# Shaping a minibinder for the ferric uptake regulation protein

The binder covers a mostly helical surface of the bacterial ferric uptake regulation protein: the N-terminal helix, the loop after it and the start of the next helix. Leucines and a tyrosine lie there among charged side chains. All structures and binding changes described here are computed, and none is confirmed by measurement.

Target sequence: MNERILRFESALKAAGLKLTYQRLEIYRELAKADDHPTVEILYQRLKNRMPTLSLDTIYRTLATLEEHGLITRVQTAESQAHFELTVPHHHHLICEKCGKITDFDWPAVDDAPLPEKVSCWGKVFHRKAILHGRCLGCQHILT

Starting binder, 64 residues: SIEFEHEGFHVILDVRPVSDDLVDLRVTVRRGDREYTLEERVKQDADIFEIFEDMLDRAIDELQ

The predicted pose of the binder on its target:
């Protein structure tokens, strides 16, 4: 937790942004989450500690953090976006039936040589594999 | 709260909302049996980590 918060502060400072109380608490709530919350889920989790926090403030904060690479938007078949802290070397499994997002490590993808076209294009800062399918739990529903 | 070790001190940083516009910042520094606490009330849009760094330096000076 402390190392992640220090990196968060450093990234905000490099972007010319302040570490405000609202930004800290939204970031900490995402750092605790292992379920890729939506804005509405974040709002429900924060509203008792931060009664004046609006959905709009959360949307704007997440947009700012995403712009600076501190959080990642995860697209699913659902209409609402899901969010997580940006983690290097982190890949997603997405169940197209239930919408659950599962994180996994894939060192072979992380470490693979980039194709020449990509290497000649410029610097690649991160790569992410997104695998779409159907989880084991949802396969039992196919009958 | 945020807790860490800094130059032999145990440091605790706390932030607590007071109103729509204000938050309370608290720094507690411990070493051995000695402890010192500073508290400041600042605006919601303040750069709280910059303020914490100043408060930490002052709290360490008081323990020394």
């Amino acid at each position: 937790m402390n190392e992640r918060i220090l990196r968060f502060e450093s990234a905000l400072k490099a972007a010319g942004l302040k570490l405000t109380y609202q930004r800290l608490e939204i970031y900490r709530e995402l750092a605790k989450a292992d379920d890729h919350p939506t804005v509405e889920i974040l709002y429900q989790r924060l509203k008792n500690r931060m009664p004046t926090l609006s959905l709009d403030t959360i949307y704007r904060t997440l947009a700012t953090l995403e712009e600076h690479g501190l959080i990642t938007r995860v697209q699913t078949a659902e209409s609402q976006a899901h969010f997580e802290l940006t983690v290097p070397h982190h890949h997603h499994l997405i169940c197209e039936k239930c919408g659950k997002i599962t994180d996994f490590d894939w060192p072979a993808v992380d470490d693979a040589p980039l194709p020449e076209k990509v290497s000649c294009w410029g610097k690649v800062f991160h790569r992410k594999a997104i695998l779409h399918g159907r989880c084991l739990g949802c396969q039992h529903i196919l009958t | 709260s945020i807790e860490f070790e800094h130059e032999g001190f145990h440091v605790i940083l706390d932030v607590r909302p007071v109103s729509d516009d204000l938050v309370d910042l608290r720094v507690t520094v411990r070493r051995g049996d000695r402890e010192y606490t500073l508290e400041e009330r600042v605006k919601q849009d303040a750069d709280i980590f910059e303020i914490f760094e100043d408060m930490l330096d002052r709290a360490i000076d008081e323990l020394q």

Each design modifies the best design so far and is compared with it.

## 1. Ser1Glu/Phe49Arg

With Ser1Glu/Phe49Arg, does the binder hold the target any differently? Not really; predicted binding is similar, and the starting design stays. Phe49, in the binder's helix, packs against target Leu6, Glu9 and Leu19. Arginine gives up Leu6 but reaches Lys13, forms a salt bridge with Glu9 and hydrogen-bonds to the Leu17 backbone. Binder position 1 only grazes the target either way.

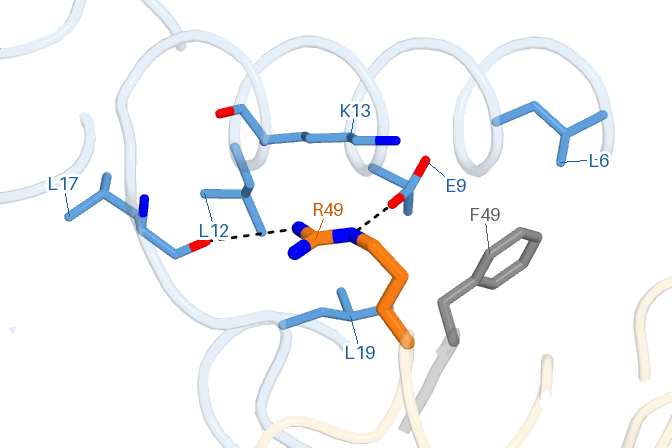
Phe49Arg near target Leu6, Glu9, Lys13 and Leu19, with the old side chain gray, the new one orange and target residues blue. The close-ups each come from a single predicted structure, whose polar contacts are dashed; some don't hold up in repeat predictions, and the text doesn't count them.

## 2. Pro17Trp/Ile48Gln

Does Pro17Trp/Ile48Gln hurt binding? Yes, predicted binding suffers, and both are dropped. Pro17, on the binder's second strand, rests against target Tyr21, while Ile48, in its helix, packs and makes a backbone hydrogen bond with target Leu19. The variant cannot be placed reliably, so either the added bulk or the added polarity could be responsible.

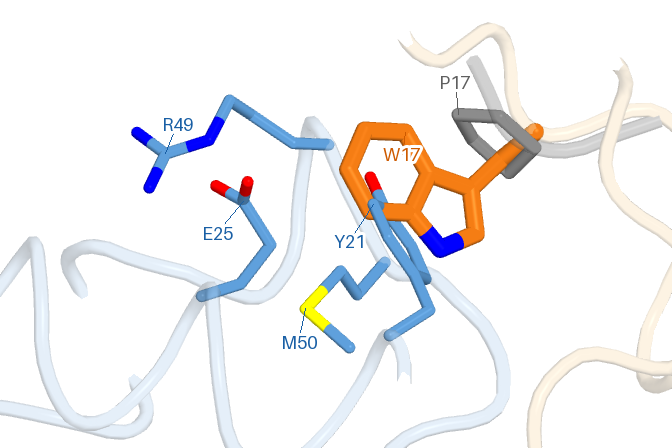
Pro17Trp overlaid on the earlier design's pose, near target Tyr21, Glu25, Arg49 and Met50.

## 3. Ile48Glu/Phe49Met

Could Ile48Glu/Phe49Met weaken the interaction? Yes, the prediction is much weaker, and the pair is discarded. Both original residues pack against target Leu19. A charge beside that leucine is plausibly costly, but an aromatic ring goes too, and the variant's position is too uncertain to show new contacts.

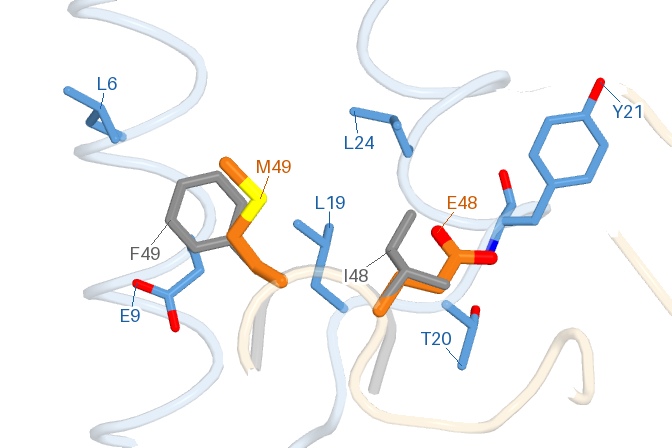
Ile48Glu/Phe49Met overlaid on the earlier design's pose, near target Leu6, Leu19 and Leu24.

## 4. Phe49Tyr

Would Phe49Tyr make the complex more or less stable? About equally stable in the model, so phenylalanine stays. Tyrosine covers the same target residues, Leu6, Glu9 and Leu19, and its hydroxyl brings no evident benefit.

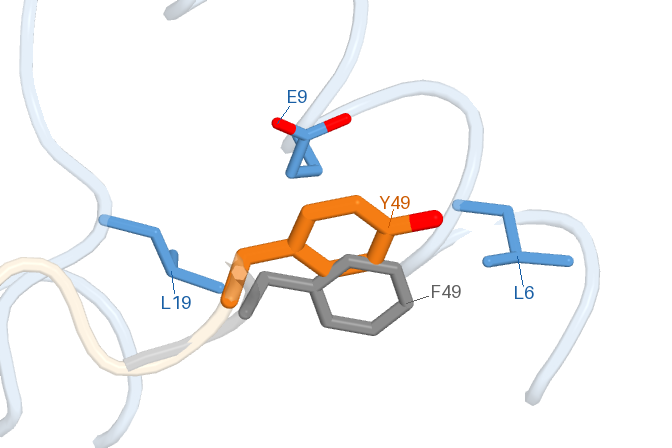
Phe49Tyr beside target Leu6, Glu9 and Leu19.

## 5. Gln44Ile

Does swapping in Gln44Ile change the binder's grip? Yes, it is predicted to hold better, and this becomes the best design so far. In the loop before the binder's helix, glutamine only brushes target Thr20, Tyr21 and Gln22. Isoleucine packs against Tyr21, whose aromatic ring probably suits a branched hydrocarbon better than an amide.

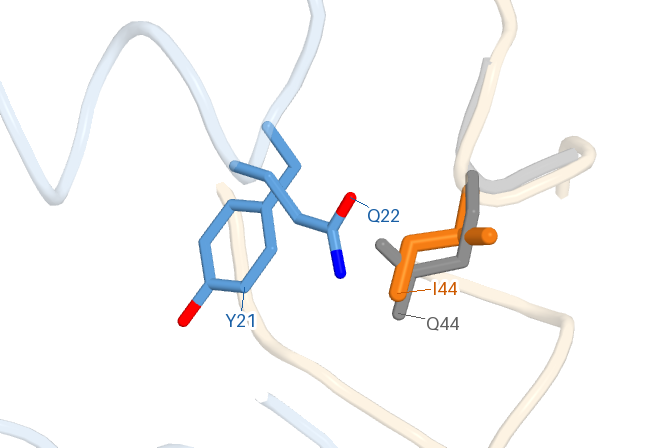
Gln44Ile beside target Tyr21 and Gln22.

## 6. Asp45Phe/Ile48Ala/Phe49His

Would Asp45Phe/Ile48Ala/Phe49His harm binding? Yes, severely according to the prediction, and none is kept. Binder Asp45 normally makes a backbone hydrogen bond to target Lys18, while Ile48 and Phe49 cover Leu19. Alanine and histidine offer less hydrophobic surface, a plausible cost, but no dependable pose emerges and the substitutions cannot be judged separately.

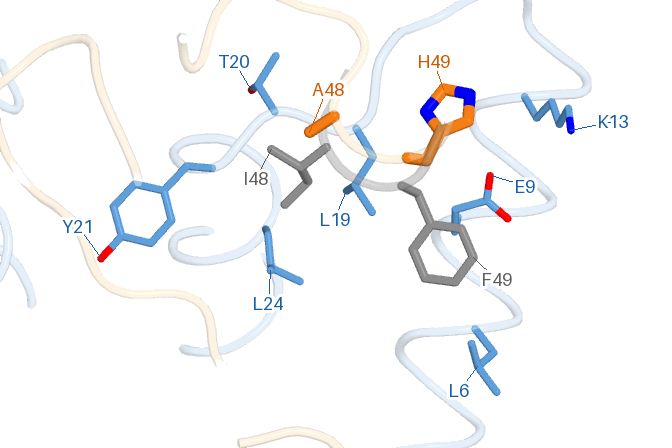
Ile48Ala/Phe49His overlaid on the earlier design's pose, near target Leu6, Glu9 and Leu19.

## 7. Val15Ile/Asp20Glu

Could Val15Ile/Asp20Glu loosen the interaction? Unlikely; it is expected to strengthen it, and both carry forward. Binder strand residue 15 still packs on target Tyr21, and loop residue 20 on Thr52. Elsewhere, binder Glu53 no longer sits close to the like-charged target Glu9. A fuller fit or reduced repulsion might help, but neither substitution earns the credit alone.

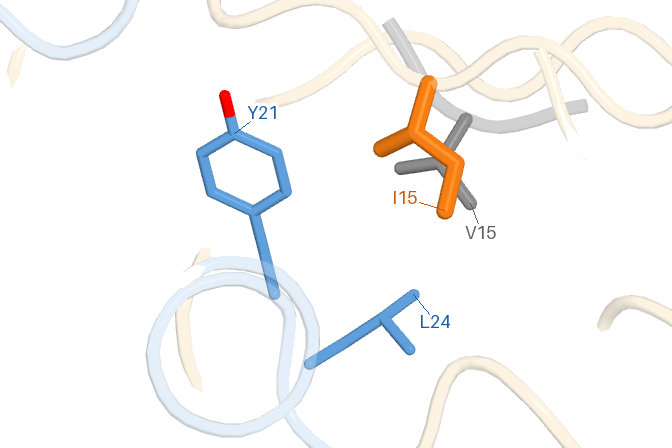
Val15Ile beside target Tyr21 and Leu24.

## 8. Phe49Tyr

If Phe49Tyr goes into this background, is the complex more or less stable? Predicted stability is again about equal, and the substitution is not adopted. Either ring packs against target Leu6, Glu9 and Leu19. Binder Phe4 picks up a contact with target Met1, to no clear advantage.

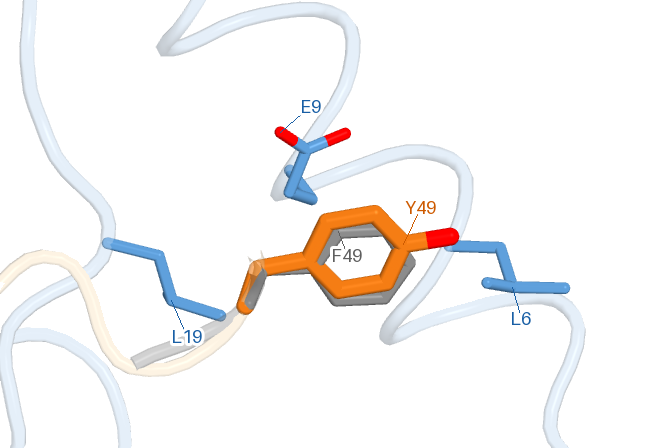
Phe49Tyr with target Leu6, Glu9 and Leu19.

## 9. Phe49Tyr/Glu53Lys/Leu56Ala

Does the binder hold on differently with Phe49Tyr/Glu53Lys/Leu56Ala? Yes, modelled binding improves, and all three are kept. Tyr49 retains the phenylalanine's contacts, helix positions 53 and 56 have no steady target partner before or after, and binder Glu50 now approaches the like-charged target Glu9. These contacts do not explain the gain. Since tyrosine alone is neutral, the other substitutions or the combination probably matter.

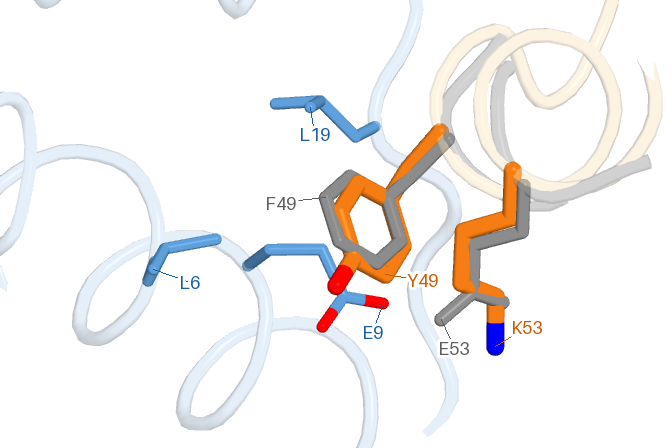
Phe49Tyr/Glu53Lys shown with target Leu6, Glu9 and Leu19.

## 10. Val23Ile

Does Val23Ile come at a cost to binding? No, it is essentially neutral in the prediction, and valine stays. Both side chains reach target Tyr21 from the binder's third strand, so valine seems large enough. Binder Glu5 also gains a contact with target Met1.

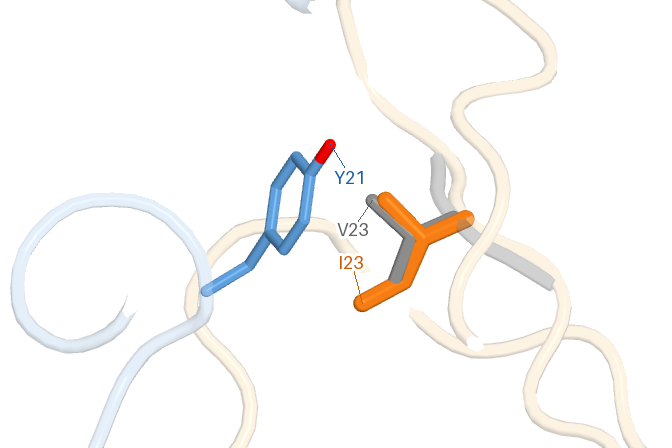
Val23Ile beside target Tyr21.

## 11. Ala46Lys/Ile48Leu

Could Ala46Lys/Ile48Leu weaken the interaction? Yes, predicted binding falls sharply, and both are rejected. Binder loop position 46 hardly meets the target with either residue. Leu48 keeps the backbone hydrogen bond to target Leu19, but its packing shifts from Leu19, Thr20 and Leu24 to Thr20 and Tyr21. Binder Ile2 also loses Leu24, and Asp45 its bond to Lys18. Isoleucine's branching may matter, though the lysine could contribute.

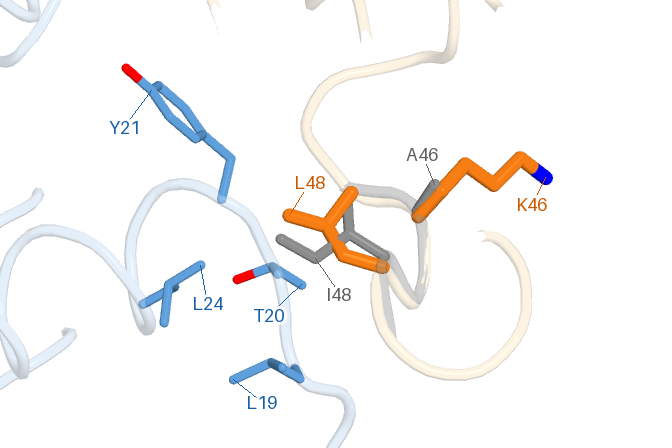
Ala46Lys/Ile48Leu near target Leu19, Thr20, Tyr21 and Leu24.

## 12. Pro17Arg/Asp45Gln

Would Pro17Arg/Asp45Gln leave the complex more or less stable? Much less stable by prediction, so neither stays. Arg17 still packs on target Tyr21 and adds a hydrogen bond to the target's Arg49 backbone, while Gln45 preserves the backbone bond to Lys18. Binder Ile2 loses target Arg28, but the contacts hardly explain so large a drop. Proline's rigidity or aspartate's charge near Lys18 may be missed.

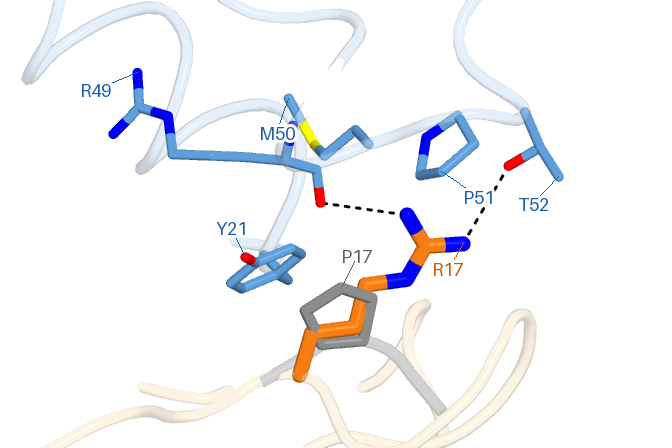
Pro17Arg near target Tyr21, Arg49, Met50 and Thr52.

## 13. Tyr49Arg

Does Tyr49Arg alter the binder's hold? Yes, it is predicted to slacken, and tyrosine stays. As in design 1, arginine trades target Leu6 for Lys13, a Glu9 salt bridge and a bond to the Leu17 backbone. Binder Asp47 gains a hydrogen bond to the Leu19 backbone, but Ile2, Phe4 and Ile48 lose packing on target Arg28, Leu6 and Thr20, respectively. The earlier trade, alongside Ser1Glu, is neutral, so its cost seems to depend on the surrounding sequence.

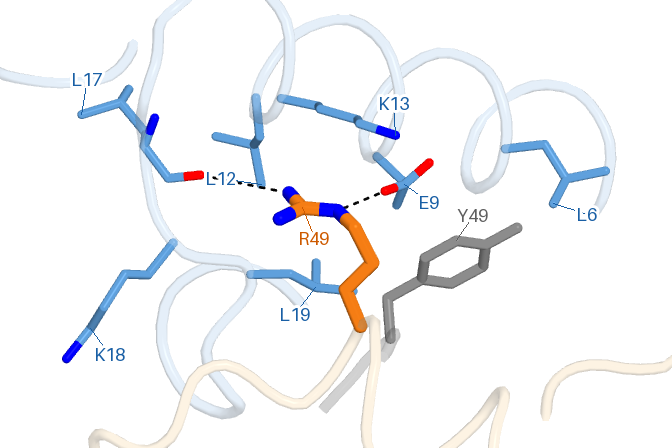
Tyr49Arg near target Leu6, Glu9, Lys13, Leu17 and Leu19.

## 14. Ile2Thr/Phe4Leu/Tyr49Gly

Does Ile2Thr/Phe4Leu/Tyr49Gly hurt binding? Yes, computed binding worsens, and the set is dropped. On the binder's first strand, Ile2 packs against target Asn2, Ile5, Leu24 and Arg28, and Phe4 against Asn2 and Leu6. Their smaller replacements only skim the surface, as does Gly49. Binder Lys53 gains a salt bridge with target Glu9, while Asp47 brings a like charge near it. The combined loss of packing is the likely cause.

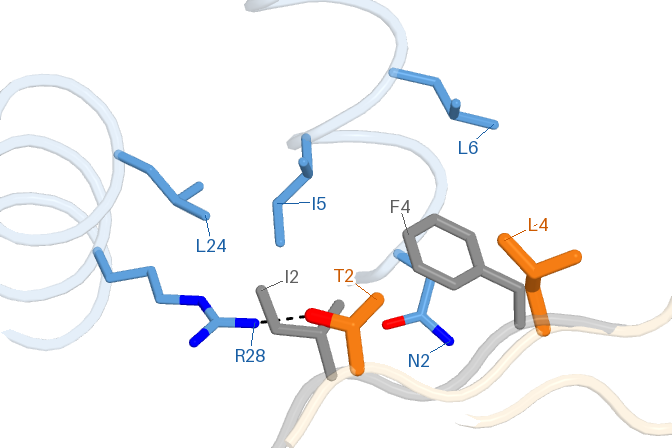
Ile2Thr/Phe4Leu near target Asn2, Ile5, Leu6, Leu24 and Arg28.

## 15. Lys43Pro/Phe52Ser

Might Lys43Pro/Phe52Ser weaken the interaction? Unlikely; the model favors it, making it the best design so far. Neither position 43, on the binder's fourth strand, nor 52, in its helix, steadily touches the target before or after. Binder Ile2 even loses target Arg28, and Ile48 loses Leu24. The contacts leave the gain unexplained, though a change in the binder's own shape is possible.

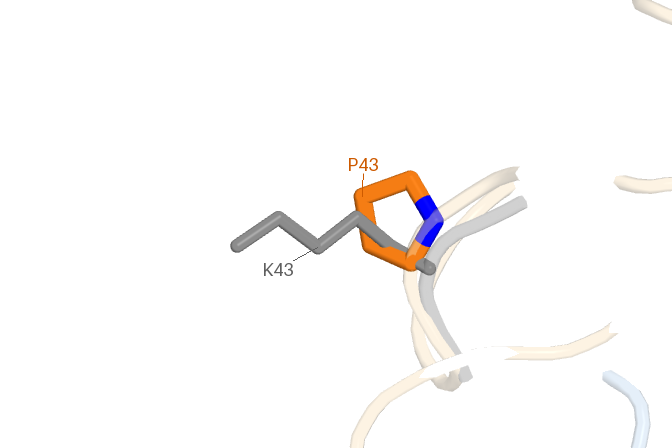
Lys43Pro, with no target residue close enough to be drawn.

## 16. Ile44Asn/Asp47Gln

With Ile44Asn/Asp47Gln, is the complex more or less stable? It is predicted to be far less stable, and both are discarded. Ile44 packs on target Tyr21 and Gln22, which asparagine merely brushes, echoing the original glutamine. In the same loop, Gln47 keeps target Lys18 and adds packing and a hydrogen bond with Leu19, while binder Tyr49 loses Leu19. Design 5 points toward position 44, though removing Asp47's charge may also count.

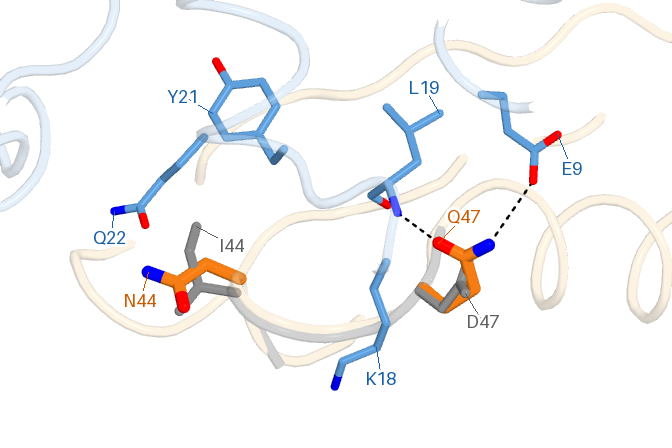
Ile44Asn/Asp47Gln near target Lys18, Leu19, Tyr21 and Gln22.

## 17. Glu20Asp/Glu50Asp

Does Glu20Asp/Glu50Asp change the binder's grip? Not really; predicted binding is much the same, and both glutamates stay. Asp20 keeps its packing on target Thr52 and adds a hydrogen bond to it. In the binder's helix, the shorter Asp50 loses the salt bridge to target Lys13 and remains near Glu9. These changes may cancel, or both may be minor.

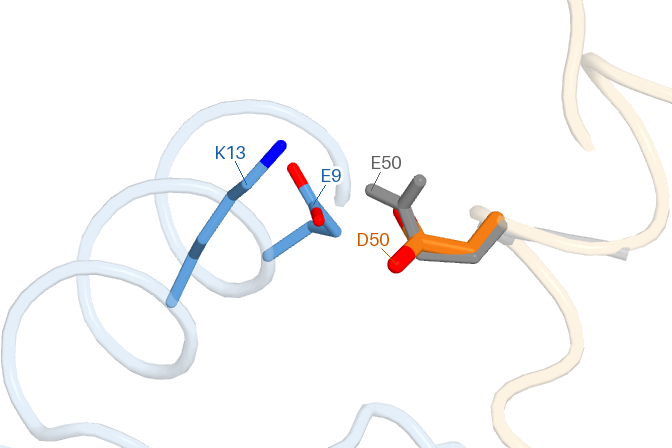
Glu50Asp beside target Glu9 and Lys13.

## What this target wants from a binder

Design 15 is the best overall, with a confidently modelled interface and far better predicted binding than the start. It carries Val15Ile, Asp20Glu, Lys43Pro, Gln44Ile, Phe49Tyr, Phe52Ser, Glu53Lys and Leu56Ala.

Final binder: SIEFEHEGFHVILDIRPVSEDLVDLRVTVRRGDREYTLEERVPIDADIYEISKDMADRAIDELQ

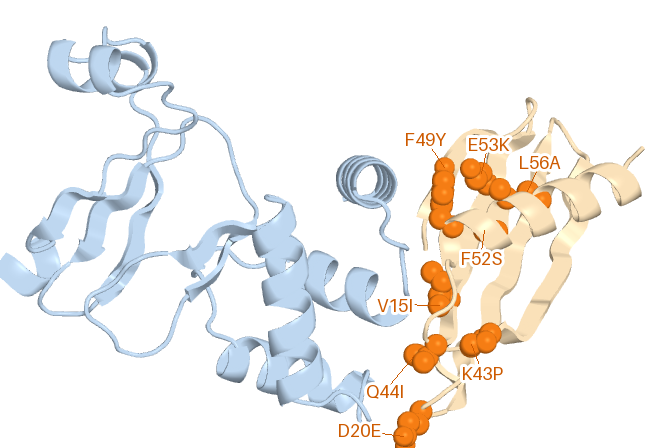
The final complex, with the target pale blue, the binder pale orange and side chains that differ from the start as orange spheres.

The predictions favor compact hydrophobic side chains around target Tyr21: binder Ile15, Pro17, valine or isoleucine at 23, and Ile44, the only gain isolated by a single substitution. At target Leu19 they favor Ile48, with its backbone hydrogen bond, and phenylalanine or tyrosine at 49, reaching Leu6. Binder Ile2 and Phe4 cover the N-terminal helix, while Asp45 and Asp47 meet target Lys18. Either acidic residue appears tolerable at binder positions 20 and 50.

The predictions discourage amides at 44, and trading aromatic packing at 49 for a salt bridge brings no gain. Every design that replaces binder Pro17, Asp45, Asp47 or Ile48, or shrinks Ile2 and Phe4, fares worse, though always with several substitutions at once. Above all, the models favor preserving close hydrophobic packing around target Tyr21, Leu19 and Leu6.